# Nanobody variants against a DUF4326 domain-containing protein

The nanobody covers a mostly helical surface of its target, a DUF4326 domain-containing protein. Hydrophobic side chains lie there among asparagines and acidic residues, and the site extends to the C-terminal tail and to basic residues in loops.

Target sequence: MKIMSLGDDTNALLGVSARPIIIVNKHHGKSGEYIGRGSPLGNPFVIGKHGTREQVIAKYKVWLQEQIDKGNPVVLDELNRLGNKAIDEKGLALQCFCYPKPCHGEVIKEKLVKAMYNYFVENLKG

Starting nanobody: QVQLVETGGGLVQPGGSLRLSCTASGYDFLLRNMNWVRQAPGKGLEWLSGIKGNGGKTYYVDSVKGRFTISRDNAKNTLYLQMNSLQPDDTAVYFCARGDILFSPRIGLSYWGQGTQVTVSS

Computed backbone of the complex, before any changes:
Amino acid sequence: MKIMSLGDDTNALLGVSARPIIIVNKHHGKSGEYIGRGSPLGNPFVIGKHGTREQVIAKYKVWLQEQIDKGNPVVLDELNRLGNKAIDEKGLALQCFCYPKPCHGEVIKEKLVKAMYNYFVENLKG
Amino acid sequence: QVQLVETGGGLVQPGGSLRLSCTASGYDFLLRNMNWVRQAPGKGLEWLSGIKGNGGKTYYVDSVKGRFTISRDNAKNTLYLQMNSLQPDDTAVYFCARGDILFSPRIGLSYWGQGTQVTVSS
Repeated sequence: MKIMSLGDDTNALLGVSARPIIIVNKHHGKSGEYIGRGSPLGNPFVIGKHGTREQVIAKYKVWLQEQIDKGNPVVLDELNRLGNKAIDEKGLALQCFCYPKPCHGEVIKEKLVKAMYNYFVENLKG
Repeated sequence: QVQLVETGGGLVQPGGSLRLSCTASGYDFLLRNMNWVRQAPGKGLEWLSGIKGNGGKTYYVDSVKGRFTISRDNAKNTLYLQMNSLQPDDTAVYFCARGDILFSPRIGLSYWGQGTQVTVSS
């Protein structure tokens, strides 16, 4: 457990922790934002064809960062939409077909958590 | 549901002043950058001014710097634009808009009010 720092990022951490991002399986009946095949953030790498599950997720992580770095508007617009939804609705469910097995949803979650933190830090800095 | 409602527009003589208000609902107002944008007749959108959530930093386009002042009252969920020394070329529909960019340095404004008309005419 990290003791709450008296630094300038304490309110940003509280803001992020109030907005959990979870991954749900579509077959469990829960509502969520679809991130699978056919969606803007769908994994272009296929287990078996492009490697093991672990290898495919690692390739997705590199690919997603490349799309962000090059400014792909399809990817950026969807990430922005999801991040803003998580902020406004105080949480977000990402819907896939793989949970509880690892999938590209964990990569998306990591990016969204970091982006929310950075946004709060910048918006709350005096 | 995010809603932004602008008020305070009207007809004013050159050299006059107006204060615009934007009442926000449906989100945590403190956590969001807010902006004013205008659209003159037959022209494109022009970003004018922005303010951080806590009110600690403000930004202005050069053409309004010194004449316009952006402010916010977070207890009332209200954004303001004080406009002084108005001239006929300030005539436009004025919109408040929420800053929503989390990825990319590009400024994005996803939620807008319906706008309020400002007319500067002798």

All structures and outcomes here are model predictions, untested by experiment. Numbering runs sequentially along each chain rather than by an antibody scheme.

Initially, the binder's CDR1 forms salt bridges with target R19, D88 and K90, CDR2 hydrogen-bonds near the tail, and CDR3 sets L102 and F103 against the helices. Each trial is built on and compared with the parent sequence, the best design so far.

## 1. G99K + D100L

G99K + D100L is predicted to destabilize the complex severely. In the parent sequence, the backbones of G99 and D100 hydrogen-bond to target Y119 and N84, respectively. The variant cannot be placed reliably, perhaps because the new side chains disturb this close approach.

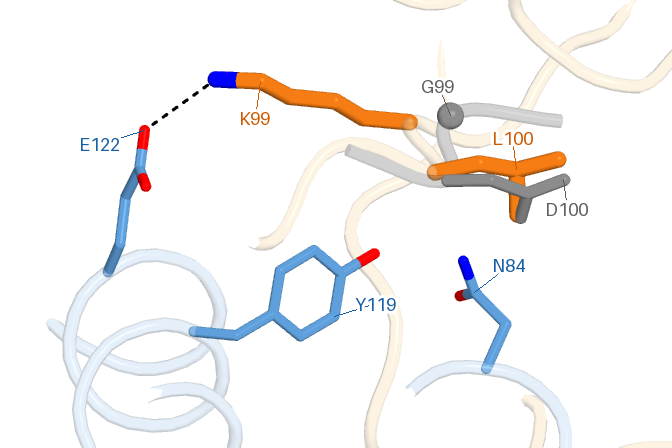
G99K and D100L near target N84, Y119 and E122, with old side chains gray, new ones orange and target residues blue. In every panel, a dashed line is a polar contact in that particular model; some don't hold up in repeat predictions, and the text doesn't count them.

## 2. G53H + F103L

G53H + F103L is predicted to be very harmful. G53 originally bonds backbone to backbone with target N123, while F103 nestles among target I68, L79, L112 and A115. No dependable pose emerges; crowding by histidine and poorer filling by leucine are both plausible causes.

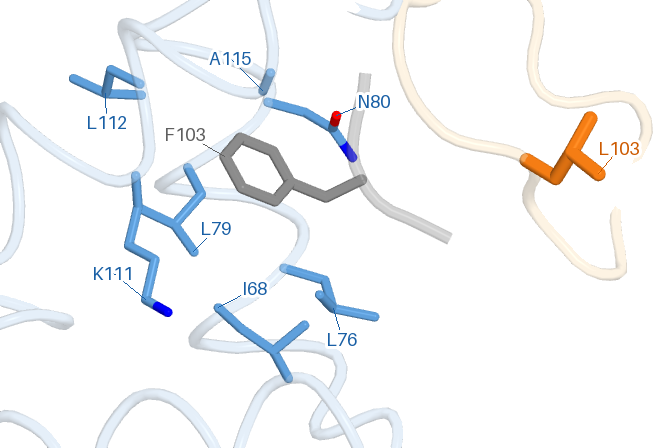
F103L laid onto the parent pose, among target I68, L79, L112 and A115.

## 3. D28S + G99I

The D28S + G99I variant is expected to be a much weaker binder. Serine cannot reproduce the salt bridges from D28 to target R19 and K90, and branched isoleucine may distort the backbone that meets target Y119. Its placement is uncertain, and either mutation could be responsible.

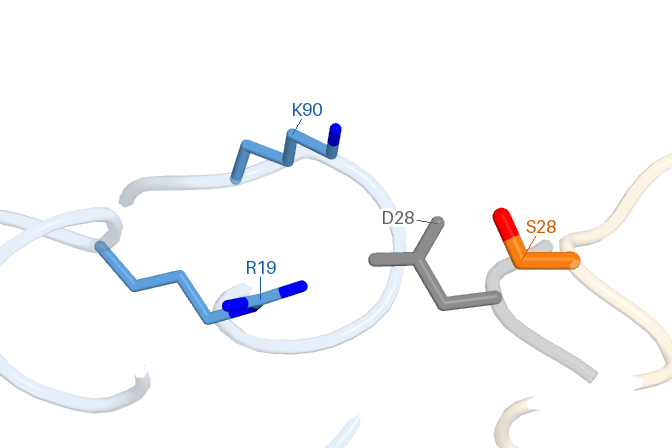
D28S beside target R19 and K90.

## 4. R32N + G53S + D100Q + L102N

Combining R32N + G53S + D100Q + L102N is predicted to destabilize the complex greatly. It removes the charge that pairs R32 with target D88 and puts a polar amide where L102 meets target I87, A115, M116 and Y119. Both could be costly, though the new contacts remain unresolved.

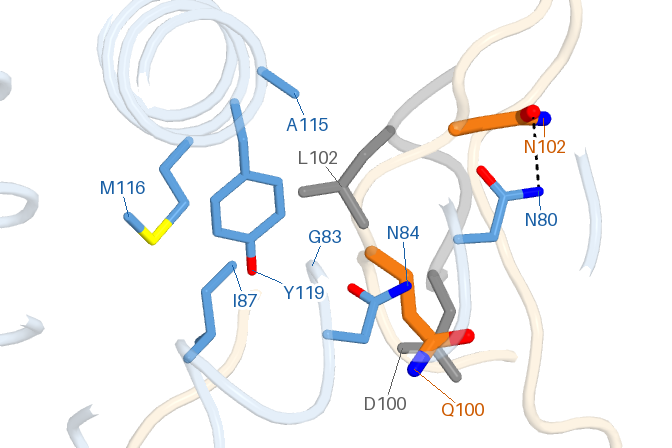
L102N and D100Q with target N80, N84, I87, M116 and Y119.

## 5. G56Q + S104R

G56Q + S104R is predicted to be harmless, with no clear benefit. Position 56 grazes target G126 before and after, while R104 keeps a faint contact with target L76 and also brushes I68. Such peripheral positions probably have room for larger side chains. The parent sequence stays unchanged.

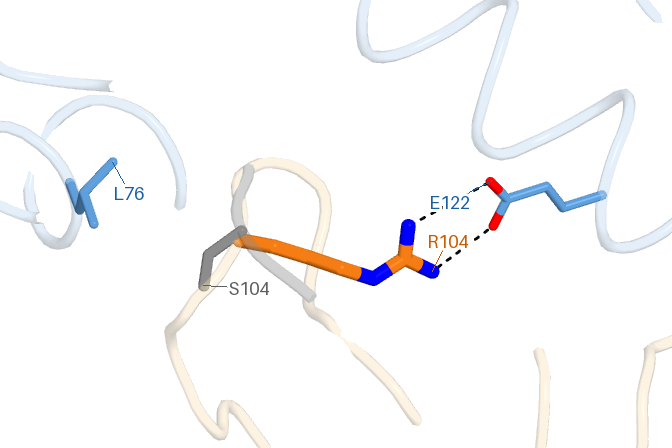
S104R with target L76 and E122.

## 6. L30R + R32L + G53A + G56A

L30R + R32L + G53A + G56A is predicted to be strongly harmful. A charge replaces the leucine resting on target L124, and a hydrophobic group replaces the arginine paired with target D88. Alanine 53 may also crowd target N123, but no trustworthy pose supports a specific explanation.

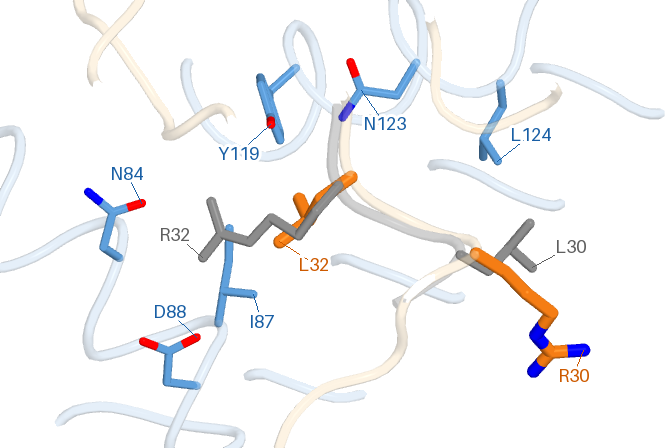
R32L and L30R with target D88, Y119, N123 and L124.

## 7. R32Y + G53Q + D100N + L102N

With R32Y + G53Q + D100N + L102N, the nanobody is expected to be a weaker binder. As in trial 4, it gives up the charge facing target D88 and the leucine against the helices, and its position is unclear. The contacts do not explain why the penalty is smaller here.

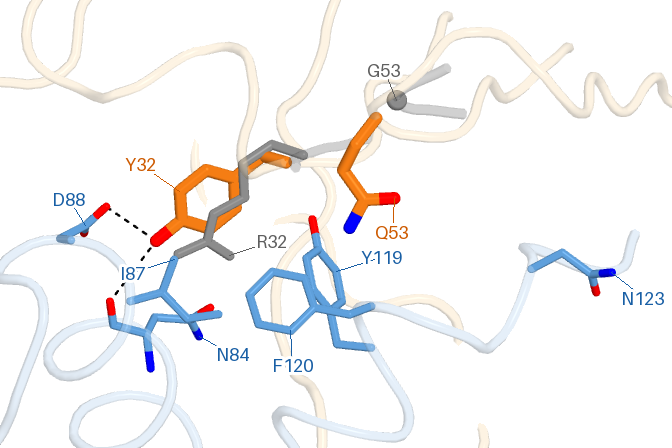
R32Y and G53Q near target D88, Y119, F120 and N123.

## 8. I101G

I101G is predicted to stabilize the complex greatly. Isoleucine and glycine both merely skim target N80 and Y119, so direct contacts do not explain the gain. Nearby, the D100 backbone gains a hydrogen bond to target N80, while F103 loses contact with target I68. Glycine may let CDR3 adopt a less strained conformation. The mutation enters the parent sequence.

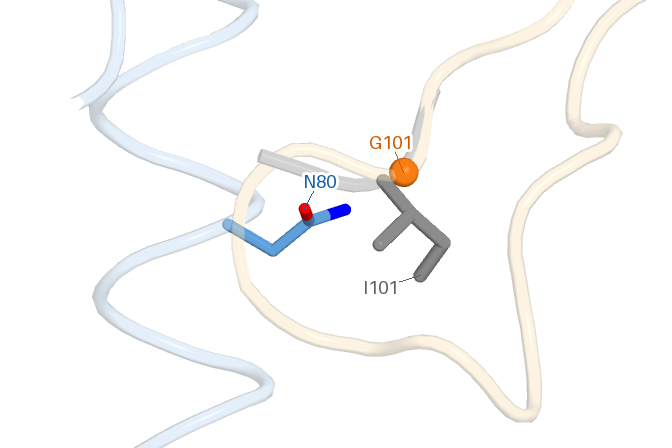
I101G beside target N80.

## 9. R32D + R106K

R32D + R106K is predicted to be very harmful. The nanobody sits differently, and D32 makes no lasting contact. Position 106 leaves target D77 and, as lysine, pairs with target D88, the former partner of R32. Repulsion between D32 and that aspartate may drive the rearrangement.

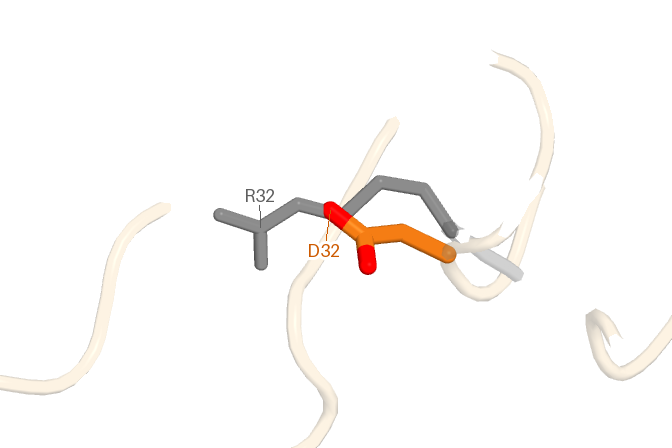
R32D, with the old binder laid onto the new pose and no target residue close enough to draw.

## 10. K52N + G56A

The K52N + G56A variant is expected to be a stronger binder. Where K52 rests against target E122, N52 hydrogen-bonds to the backbone of target E122 and K125, suggesting that a short amide suits this stretch. A56 makes firmer contact with target G126, and R32 gains a hydrogen bond to target Y119. Both mutations are carried forward, their separate contributions unknown.

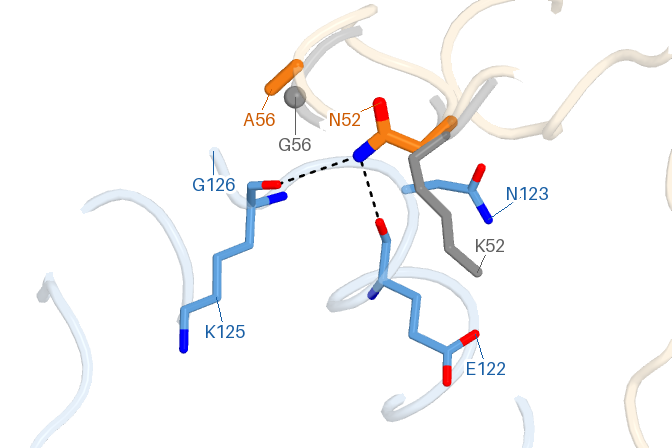
K52N and G56A along target E122, N123, K125 and G126.

## 11. D28E + R32K

D28E + R32K is predicted to destabilize the complex. The salt bridges survive, but lysine lacks arginine's contact with target I87 and its hydrogen bond to target Y119. Bonds from N52 to target K125 and from D100 to target N80 also disappear, despite added packing by L102 and F103. Shape apparently matters alongside charge.

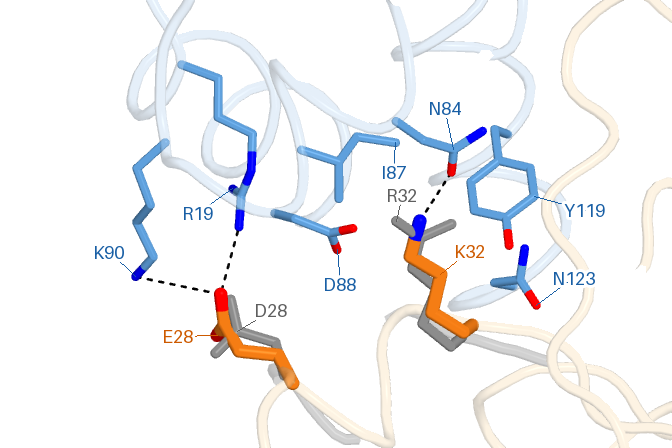
R32K and D28E with target R19, I87, D88, K90 and Y119.

## 12. R32E

R32E is predicted to be severely harmful. Arginine pairs with target D88, lies against I87 and hydrogen-bonds to N84 and Y119, whereas the variant finds no convincing pose. Glutamate probably repels the aspartate and cannot replace arginine as a hydrogen-bond donor.

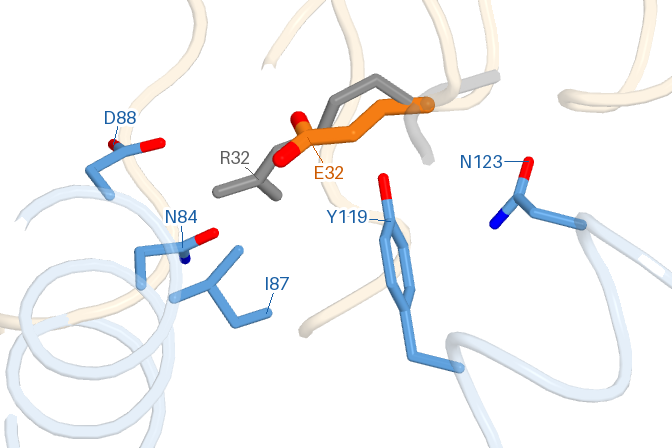
R32E laid onto the parent pose, near target N84, I87, D88 and Y119.

## 13. R32Y + D100N + R106Y + I107R

The R32Y + D100N + R106Y + I107R variant is expected to be a far weaker binder. Y32 still lies against target I87 and Y119 but offers D88 a hydrogen bond instead of a salt bridge. Y106 has no stable partner, and R107 takes over the pairing with target D77. Position 100 loses its backbone bond to target N80, and D28 its bridge to target R19. The thinner polar network may explain the decline.

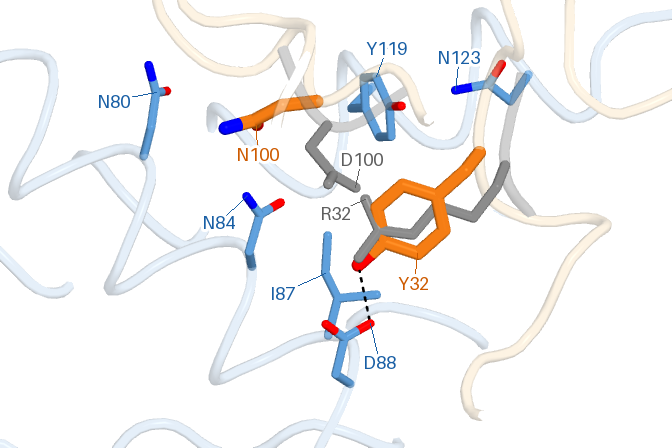
R32Y and D100N with target N80, N84, I87, D88 and Y119.

## 14. R32G + N33F + G53D + D100S

R32G + N33F + G53D + D100S is predicted to destabilize the complex sharply. Glycine removes the side chain that engages target D88, phenylalanine cannot copy the hydrogen bond from N33 to target Y119, and D53 may crowd target N123. The resulting arrangement is too uncertain to interpret further.

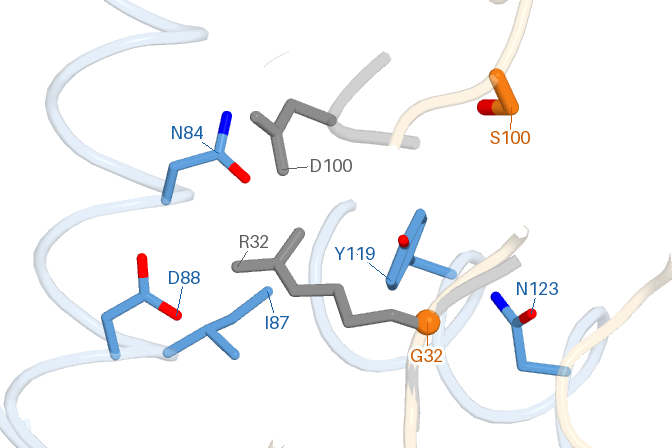
R32G and D100S laid onto the parent pose, near target N84, D88 and Y119.

## 15. A56G + S104T + R106Y + G108T

A56G + S104T + R106Y + G108T is predicted to be helpful. Position 104 trades contact with target L76 for packing and a hydrogen bond at target N80, which T108 also brushes. Y106 gives up the salt bridge to target D77 and settles against target Y119, E122 and N123, hydrogen-bonding to the last. Glycine returns at 56, touching the tail only lightly.

Since Y106 finds no partner in trial 13, its fit probably depends on the surrounding sequence. No single mutation can be credited, and all are kept.

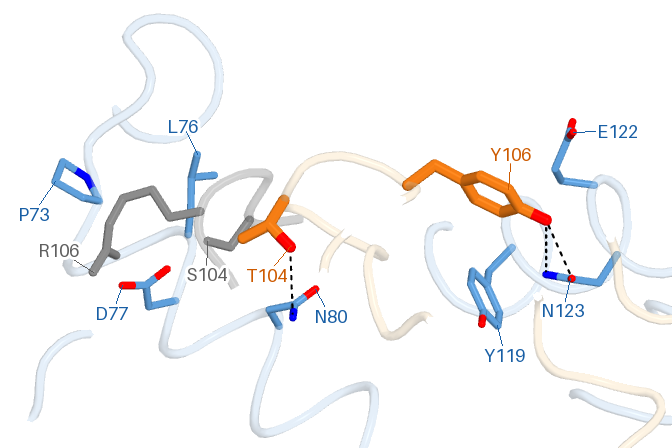
S104T and R106Y with target L76, D77, N80, Y119, E122 and N123.

## What the predictions favor

The best design overall comes from trial 15 and carries K52N + I101G + S104T + R106Y + G108T. It is expected to be a much stronger binder than the start, and its interface is modelled with confidence.

Final nanobody: QVQLVETGGGLVQPGGSLRLSCTASGYDFLLRNMNWVRQAPGKGLEWLSGINGNGGKTYYVDSVKGRFTISRDNAKNTLYLQMNSLQPDDTAVYFCARGDGLFTPYITLSYWGQGTQVTVSS

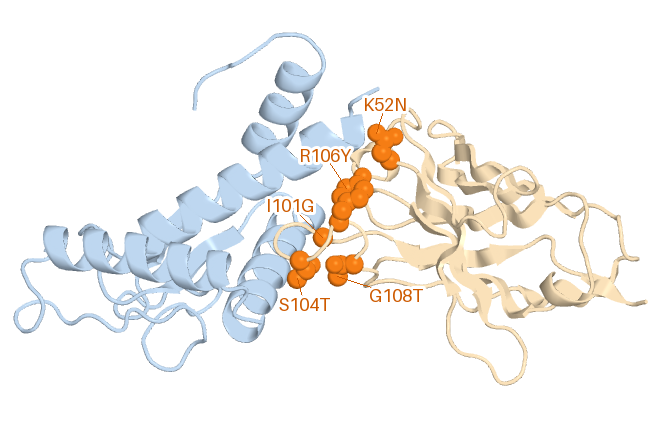
The whole final complex, with the target pale blue, the binder pale orange and side chains that differ from the start as orange spheres.

The predictions favor arginine at binder position 32, where it combines charge pairing with target D88, hydrogen bonding and packing. Binder R98 also pairs with D88, and binder D28 meets target R19 and K90. Hydrophobic L102 and F103 cover the helices, while L30 and L31 cover target L124, although none of these is examined alone.

Around target E122 to K125, the favored design uses short amides at binder positions 33, 52 and 54, with glycine at 53 allowing close backbone contact. In CDR3, glycine at 101 gives the clearest individual gain, beside backbone bonds from G99 and D100 to target Y119, N80 and N84. T104 and Y106 add packing and hydrogen bonds, but are supported only as part of a combination.

The clearest thing to avoid is an acidic residue at binder position 32. Variants replacing G53, G99, D100, L102 or F103 also consistently fare worse, though always with accompanying mutations, so the predictions favor preserving these backbone contacts and hydrophobic anchors.